# Side-chain edits in a minibinder for S-adenosylmethionine decarboxylase proenzyme

The target was S-adenosylmethionine decarboxylase proenzyme from Magnetovibrio blakemorei.

Target sequence: MEDATTPQAEPQTLYPVIDNTKDYFIERDGVRYAGNHVLVEVWDAIHLDNPTIIEAALCQGARDAGATILHSHFHHFSPYSGVSGVVVLAESHISIHTWPEKAYAAIDIFMCGDCDPHDALPSIKKALQPKSMDVSAHKRGVIK

Starting binder sequence: GPAFTLDEMRQLSIDAPDGALADFARAYARAGGRYTPEVRRETLRIFARLDERLAEIEREYNQ

This is the structural model for those sequences.
């Protein structure tokens, strides 16, 4: 059986339109910025060789964060090797690389607009059951 | 073994300036930030090429 990377089935309801007359900057605590970039080190996790579980977790995380999914793609390097994948969002992305033999994954979450990458983490934690997640967060495009 | 070379090639194929995410970003920008049927078709081509590249890397690593 093929991996579960089926094409997006309902594109017309998920075709975001960029409003070129507005910026999508975030304003929080008196600071304006373009987006939030979160780097996640996932330690002692499971299901890191399962692209179906990983894709479901990242896509649900993106939805929980309020992001619009345009496309996703996951590649499984043989049945017992890692997964590399991406969830393409309007103006942003989630990417993942896993090493099941080390129980480790690296996740990169960048979201513009009103989306907060931290909102994606509960779904990821639930699905992959890591003992720890090291999160490094960066505001991008800060304007004062 | 080739473990670190495989890891580098996996990451570069997606994340590098000439990787799949950058290819998508350029196609999306050319369409004015619209995910049109044309952009969707190009996206499928980009990720099909990514799959071919990753399969080549996997053959080198696991063979």
């Amino acid at each position: 059986m093929e991996d579960a990377t089926t094409p997006q089935a309902e594109p017309q309801t998920l075709y975001p339109v960029i409003d070129n007359t507005k910026d999508y900057f975030i304003e929080r605590d008196g600071v304006r910025y373009a987006g939030n970039h979160v780097l996640v080190e996932v330690w002692d996790a499971i299901h890191l060789d399962n692209p179906t579980i990983i894709e479901a977790a990242l896509c649900q995380g993106a939805r929980d964060a309020g992001a619009t999914i345009l496309h996703s793609h996951f590649h499984h390097f043989s049945p017992y090797s890692g997964v590399s994948g991406v969830v393409v969002l309007a103006e942003s992305h989630i990417s993942i690389h896993t090493w099941p033999e080390k129980a480790y994954a690296a996740i990169d979450i960048f979201m513009c607009g009103d989306c907060d990458p931290h909102d994606a983490l509960p779904s990821i934690k639930k699905a992959l059951q890591p003992k720890s997640m090291d999160v490094s967060a960066h505001k991008r495009g800060v304007i004062k | 073994g080739p473990a670190f070379t495989l890891d580098e090639m996996r990451q570069l194929s997606i994340d590098a300036p000439d990787g799949a995410l950058a290819d998508f970003a350029r196609a999306y920008a050319r369409a004015g930030g619209r995910y049109t049927p044309e952009v969707r078709r190009e996206t499928l081509r980009i990720f099909a090429r990514l799959d071919e590249r990753l399969a080549e890397i996997e053959r080198e690593y696991n063979q």

Every structure and outcome described here was computed, and none was measured in the laboratory.

1. The first candidate changed Leu44 to Glu and Asp51 to Gln in the starting binder, its parent, and was predicted to destabilize the complex severely. Both positions lay in the binder's second helix. Leu44 had only grazed the target's His71, whereas Asp51 had packed against the target's His73 and hydrogen-bonded to His73 and His75. The candidate could not be placed reliably on the target, so there were no new contacts to explain the loss or assign it to either edit. The parent was retained.

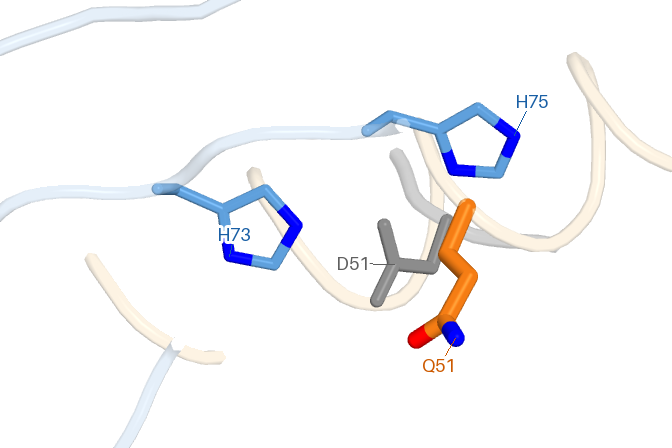
Asp51 to Gln near the target's His73 and His75, overlaid on the parent's pose, with the old side chain in gray, the new one in orange and target residues in blue. Dashes in these pictures mark polar contacts in a single prediction; the discussion ignores those that don't recur across predictions.

2. Three edits in the first helix, Leu12 to Arg, Ala25 to Arg and Ala31 to Gly, were together predicted to strengthen binding. None of the original residues had made steady contact with the target, and neither did Arg12 or Gly31. The longer Arg25 just reached the target's Ser92 and His93, and the binder shifted its pose. So light a contact did not readily explain the gain, and no single edit could be credited. This candidate became the parent.

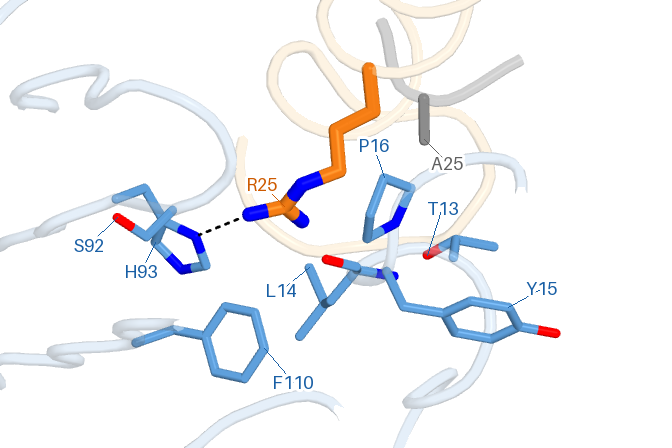
Ala25 to Arg, shown with target residues including Ser92, His93 and Phe110.

3. Changing Tyr28 to Leu and Ala29 to Val was predicted to weaken binding greatly. In the parent's first helix, Tyr28 had packed against the target's Leu70, while Ala29 had no steady partner. No dependable pose emerged for the candidate. Leucine may have covered Leu70 less well than an aromatic ring, or valine, which branches close to the backbone, may have suited the helix less well than alanine. Neither edit was kept.

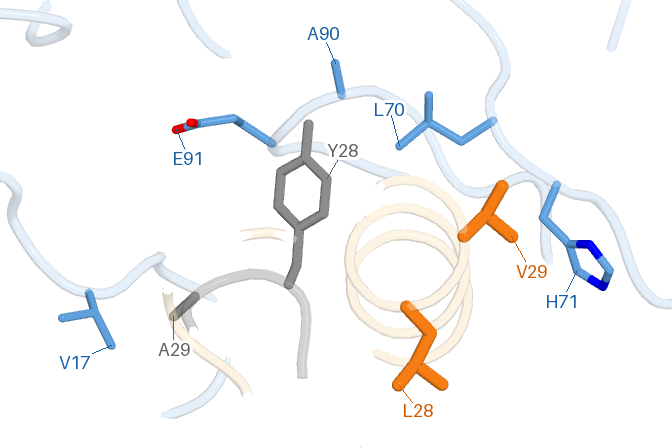
Tyr28 to Leu and Ala29 to Val, overlaid on the parent's pose near the target's Leu70, His71, Ala90 and Glu91.

4. The single edit Arg25 to Phe was predicted to cause a large loss of complex stability. Arg25 had only brushed the target's Ser92 and His93, and with Phe25 the binder's position became uncertain. Because the starting design had docked with alanine here, the absence of arginine seemed an insufficient explanation. A bulky, rigid ring may have fitted poorly where a small or flexible side chain could be accommodated. The parent kept Arg25.

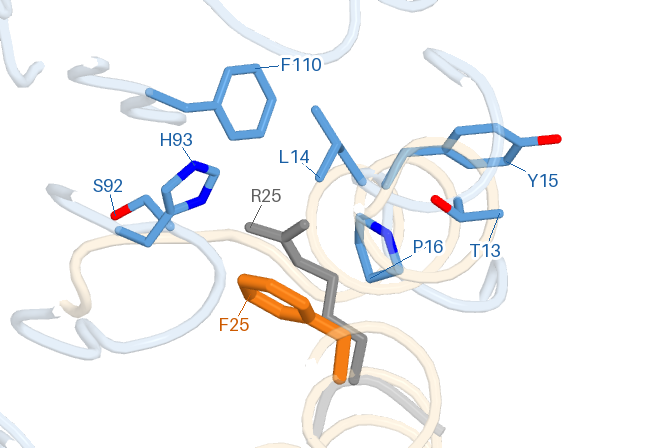
Arg25 to Phe, overlaid on the parent's pose among target residues including Ser92, His93 and Phe110.

5. With Ala29 changed to Ile and Asp51 to Asn, predicted binding was much weaker. The binder's Asp51 had packed against and hydrogen-bonded to the target's His73 and His75, and Ala29 had made no steady contact. The candidate had no trustworthy pose. Asparagine resembles aspartate in size but lacks its charge, which may have disturbed the pairing with the histidines. However, as in candidate 3, a β-branched residue had also replaced Ala29, so the cause remained open. Both edits were dropped.

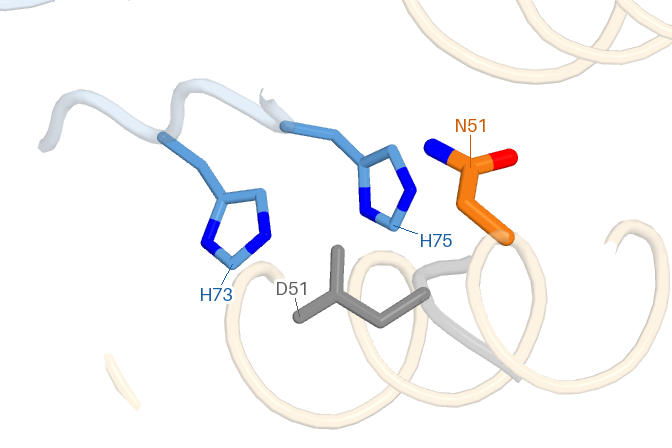
Asp51 to Asn, overlaid on the parent's pose beside the target's His73 and His75.

6. Leu54 to Ile, in the second helix, was predicted to destabilize the complex. Leu54 had packed against the target's His75 and Phe77, but Ile54 reached only Phe77. The two side chains are isomers and similarly hydrophobic, so shape was the likely difference: isoleucine carries its branch nearer the backbone and apparently could not span both rings. Leu54 stayed.

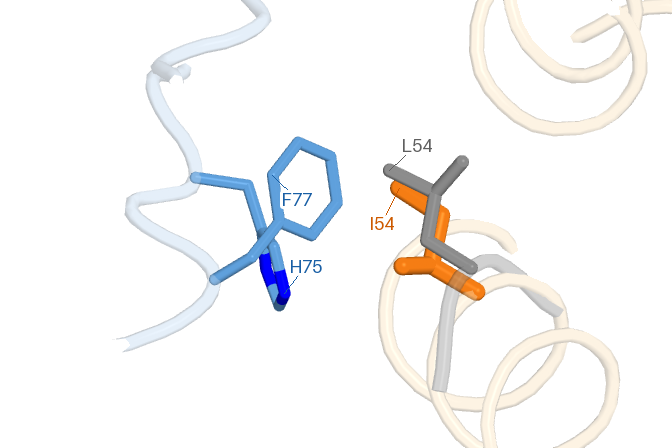
Leu54 to Ile beside the target's His75 and Phe77.

7. Pro17 to Thr, in the first helix, was predicted to strengthen binding substantially. Pro17 had no steady contact, whereas Thr17 packed against the target's His97. The pose shifted, and the early part of the helix gained contacts: the binder's Leu6 packed against the target's Glu101, Asp7 formed a salt bridge with Lys102, and Arg10 hydrogen-bonded to the backbone of Thr98. Proline lacks the amide hydrogen needed for regular helical bonding, so its removal may have let the helix settle along the target, adding to any benefit from threonine itself. This candidate became the parent.

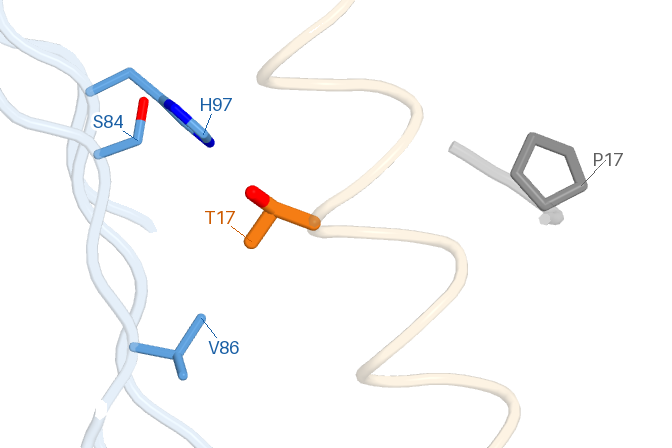
Pro17 to Thr near the target's Ser84, Val86 and His97, with the parent overlaid on the candidate's pose.

8. Leu44 to Glu and Asp51 to Gln, the pair from candidate 1, were applied to the new parent and were predicted to stabilize the complex. In this parent, Asp51 only packed against the target's His73. Gln51 kept that packing and hydrogen-bonded to His73 and His75, plausibly because its longer side chain could reach them from the shifted pose. Glu44 gave up leucine's faint contact with the target's His71, and the binder's Phe24 lost its packing against Leu70. The contacts pointed to Gln51, although it was not tested alone. Both edits were carried forward, and their opposite effects in the two parents showed how much an edit could depend on the rest of the design.

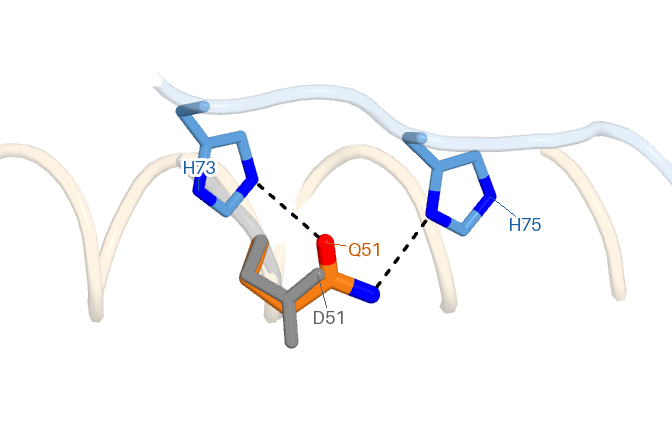
Asp51 to Gln beside the target's His73 and His75, with the parent overlaid on the candidate's pose.

9. The combination of Arg10 to Asn and Tyr35 to Leu was predicted to weaken binding. From the first helix, Arg10 had formed a salt bridge with the target's Glu101, hydrogen-bonded to the backbone of Ser81 and Thr98, and packed against Trp99. The short, neutral Asn10 retained only the packing. In the loop between the helices, Leu35 still packed against the target's Leu70 but could not reproduce tyrosine's hydrogen bond to that residue's backbone. New packing by the binder's Phe24, Tyr28 and Leu50 apparently did not offset these polar losses. The parent was unchanged.

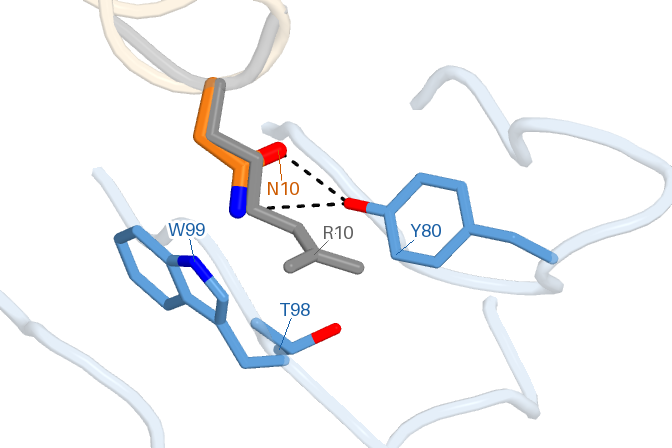
Arg10 to Asn near the target's Tyr80, Thr98 and Trp99, with the parent overlaid on the candidate's pose.

10. Editing Ile57 to Met and Glu58 to Ser, late in the second helix, was predicted to destabilize the complex markedly. Position 57 made no steady contact with either side chain. Glu58 had hydrogen-bonded to the target's His75 and the backbone of Ser78 while lying against Phe77, and Ser58 kept only the bond to His75. Serine's shorter reach was the more visible explanation, though an effect of Met57 could not be excluded. Neither edit was adopted.

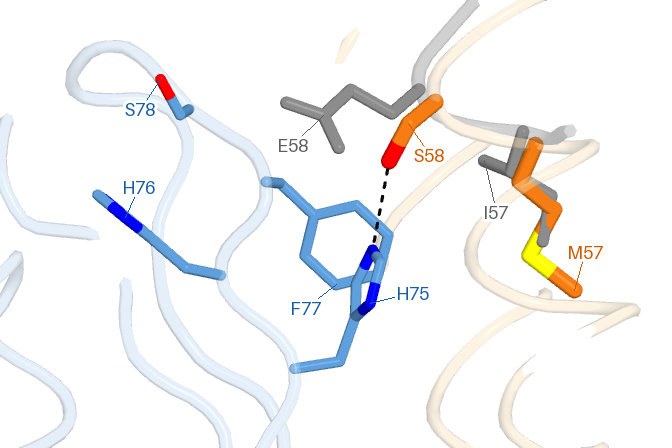
Glu58 to Ser and Ile57 to Met near the target's His75, His76, Phe77 and Ser78.

11. A candidate carrying Leu21 to Val, Tyr28 to Phe and Phe47 to Tyr was predicted to bind far more weakly than the parent. Each edit looked conservative, yet each cost a contact. In the first helix, Val21 kept the target's His93 but lost Val86, and Phe28 kept Leu70 but lost Ala90. In the second, Tyr47 kept His71, Val86 and Val88 but lost His73. The binder's Tyr35 also lost its hydrogen bond to the Leu70 backbone, although Arg25 gained packing against the target's Phe110. The losses suggested a closely fitted, largely nonpolar patch, without showing which edit mattered most. The candidate was discarded.

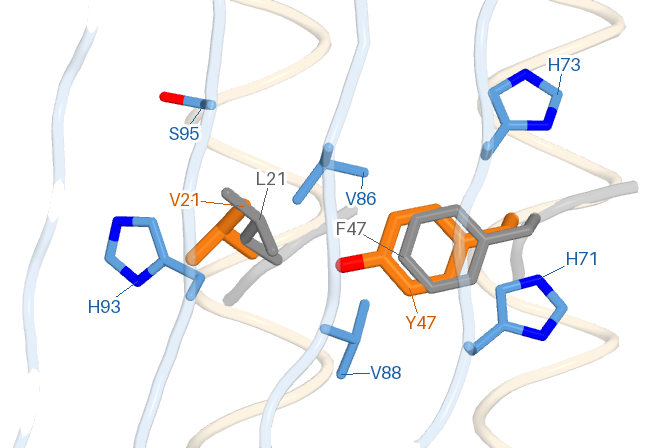
Phe47 to Tyr and Leu21 to Val, shown with the target's His71, His73, Val86, Val88, His93 and Ser95.

12. Arg25 to Ala together with Leu54 to Phe left predicted binding essentially unchanged. Ala25 gave up a marginal contact with the target's Ser92. Phe54, unlike the earlier isoleucine, preserved packing against both His75 and Phe77, and it also reached Ser84. Elsewhere, the binder's Tyr28 gained packing against Glu91, while Arg10 lost its hydrogen bond to the Ser81 backbone. Both edits may have been tolerated, or their effects may have cancelled. The parent was retained.

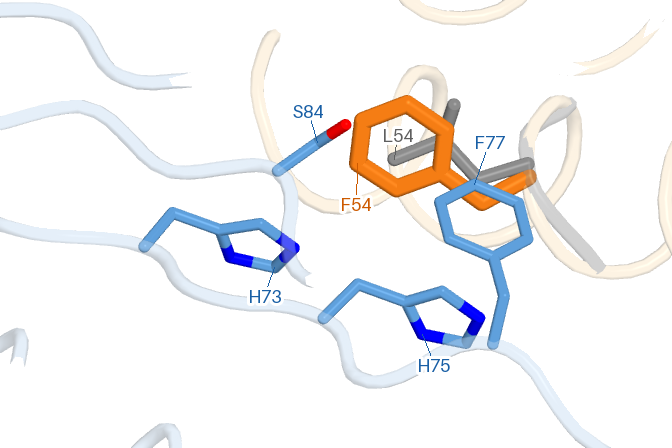
Leu54 to Phe near the target's His73, His75, Phe77 and Ser84, with the parent overlaid on the candidate's pose.

13. Ser13 to Thr, Thr43 to His and Glu58 to His were jointly predicted to weaken binding severely. All three replaced interface residues. Ser13, in the first helix, had packed against the target's Phe77 and hydrogen-bonded to Ser84. In the second helix, Thr43 had rested against the target's His71, and Glu58 had engaged His75, Phe77 and Ser78. Added branching or rings may have crowded these sites, but no reliable pose was available to confirm this. None of the edits was kept.

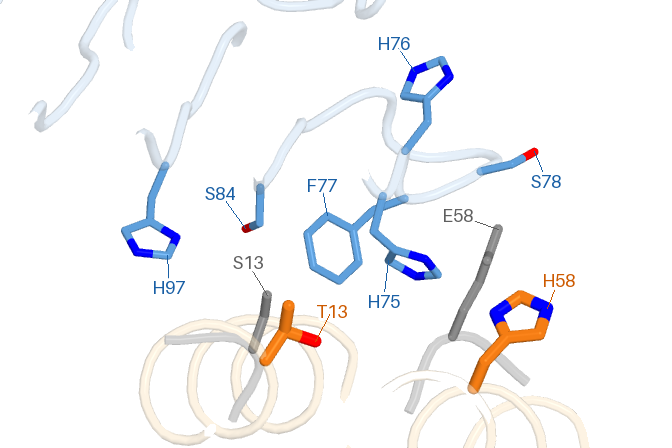
Glu58 to His and Ser13 to Thr, shown with target residues including His75, Phe77, Ser78 and Ser84.

14. On its own, Glu58 to Ala was predicted to destabilize the complex. Ala58 still packed against the target's Phe77 but could not hydrogen-bond to His75 or the Ser78 backbone. This isolated the value of the glutamate. Serine had preserved the His75 bond and alanine the Phe77 packing, but neither had engaged Ser78, suggesting that the site called for both length and a polar tip. Glu58 remained.

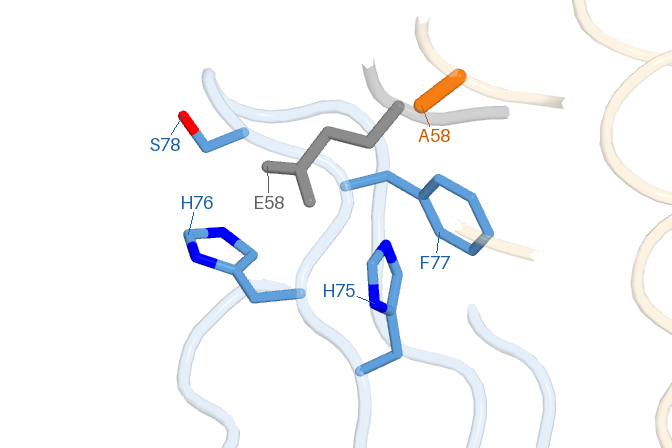
Glu58 to Ala beside the target's His75, His76, Phe77 and Ser78.

15. Changing Ala3 to Ser and Asp15 to Ala made no appreciable difference to the predicted stability of the complex. Neither position 3, in the binder's N-terminal loop, nor position 15, in the first helix, touched the target steadily before or after. Asp15 had hydrogen-bonded to the target's His97 in the starting design, but that bond was already absent in the parent, which probably made the residue dispensable. The edits were not carried forward.

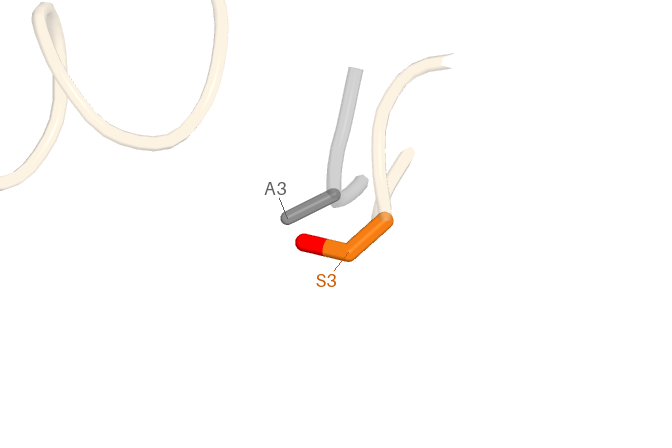
Ala3 to Ser, with no target residue close enough to be drawn.

16. The first-helix edits Asp7 to Tyr, Leu21 to Met and Tyr28 to Ala were predicted to destabilize the complex greatly. Tyr7 removed a like-charge pairing with the target's Glu101, but also the salt bridge with Lys102. Met21 kept Val86 and His93 and added Val88. Ala28 lost tyrosine's packing against Leu70 and Ala90, and only grazed the target's Leu14 and Val17. The pose shifted: the binder's Gly33 and Tyr35 made backbone hydrogen bonds with the target's Leu14 and Gln12, respectively, and Tyr35 lost its bond to Leu70. The missing ring and salt bridge were plausible causes, though their effects could not be separated. The parent was retained.

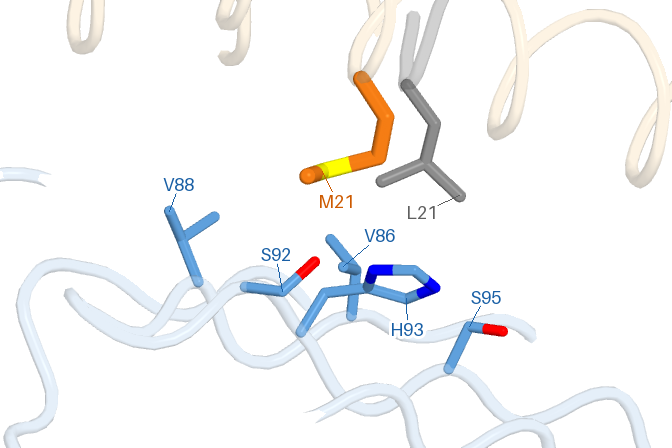
Leu21 to Met, shown with the target's Val86, Val88, Ser92, His93 and Ser95.

The best design overall was candidate 8, which was predicted to bind far more strongly than the starting binder and had a confidently modelled interface. It carried Leu12 to Arg, Pro17 to Thr, Ala25 to Arg, Ala31 to Gly, Leu44 to Glu and Asp51 to Gln.

Final binder sequence: GPAFTLDEMRQRSIDATDGALADFRRAYARGGGRYTPEVRRETERIFARLQERLAEIEREYNQ

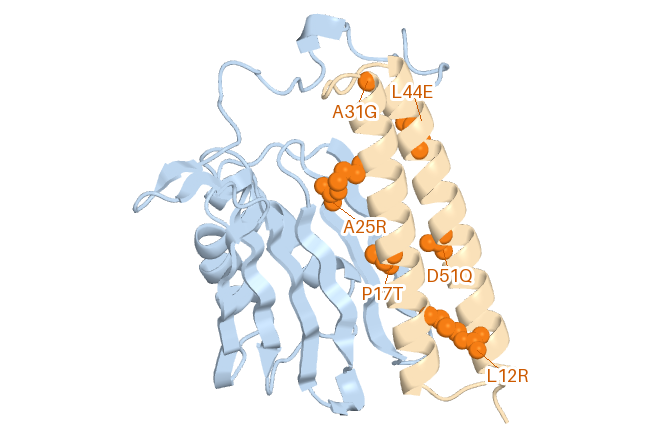
The final complex, with the target in pale blue, the binder in pale orange and side chains that differ from the starting design as orange spheres.

For this target, the predictions favored closely fitted nonpolar side chains over its strands, flanked by polar residues long enough to reach their partners. The binder's Leu21, Phe24, Tyr28 and Phe47 covered the target's Leu70, Val86, Val88 and Ala90 and neighboring histidines, with Thr43 against His71 and Tyr35 bonded to the Leu70 backbone. Along the target's His73, His75, Phe77 and Ser78, the preferred binder residues were glutamine at 51 (in the later pose, together with Glu44), leucine or possibly phenylalanine at 54, and glutamate at 58. In the first helix, the predictions favored threonine over proline at 17, against the target's His97. They also favored keeping the small, polar Ser13 by Ser84, and the charged Arg10 and Asp7 opposite Glu101 and Lys102.

The clearest edits to avoid, each predicted to weaken binding on its own, were phenylalanine at binder position 25, isoleucine at 54 and alanine at 58. Shortening Arg10, replacing Tyr28 or Tyr35, and placing a β-branched residue at 29 were also disfavored, but only in combination with other edits, so the evidence against each was less direct.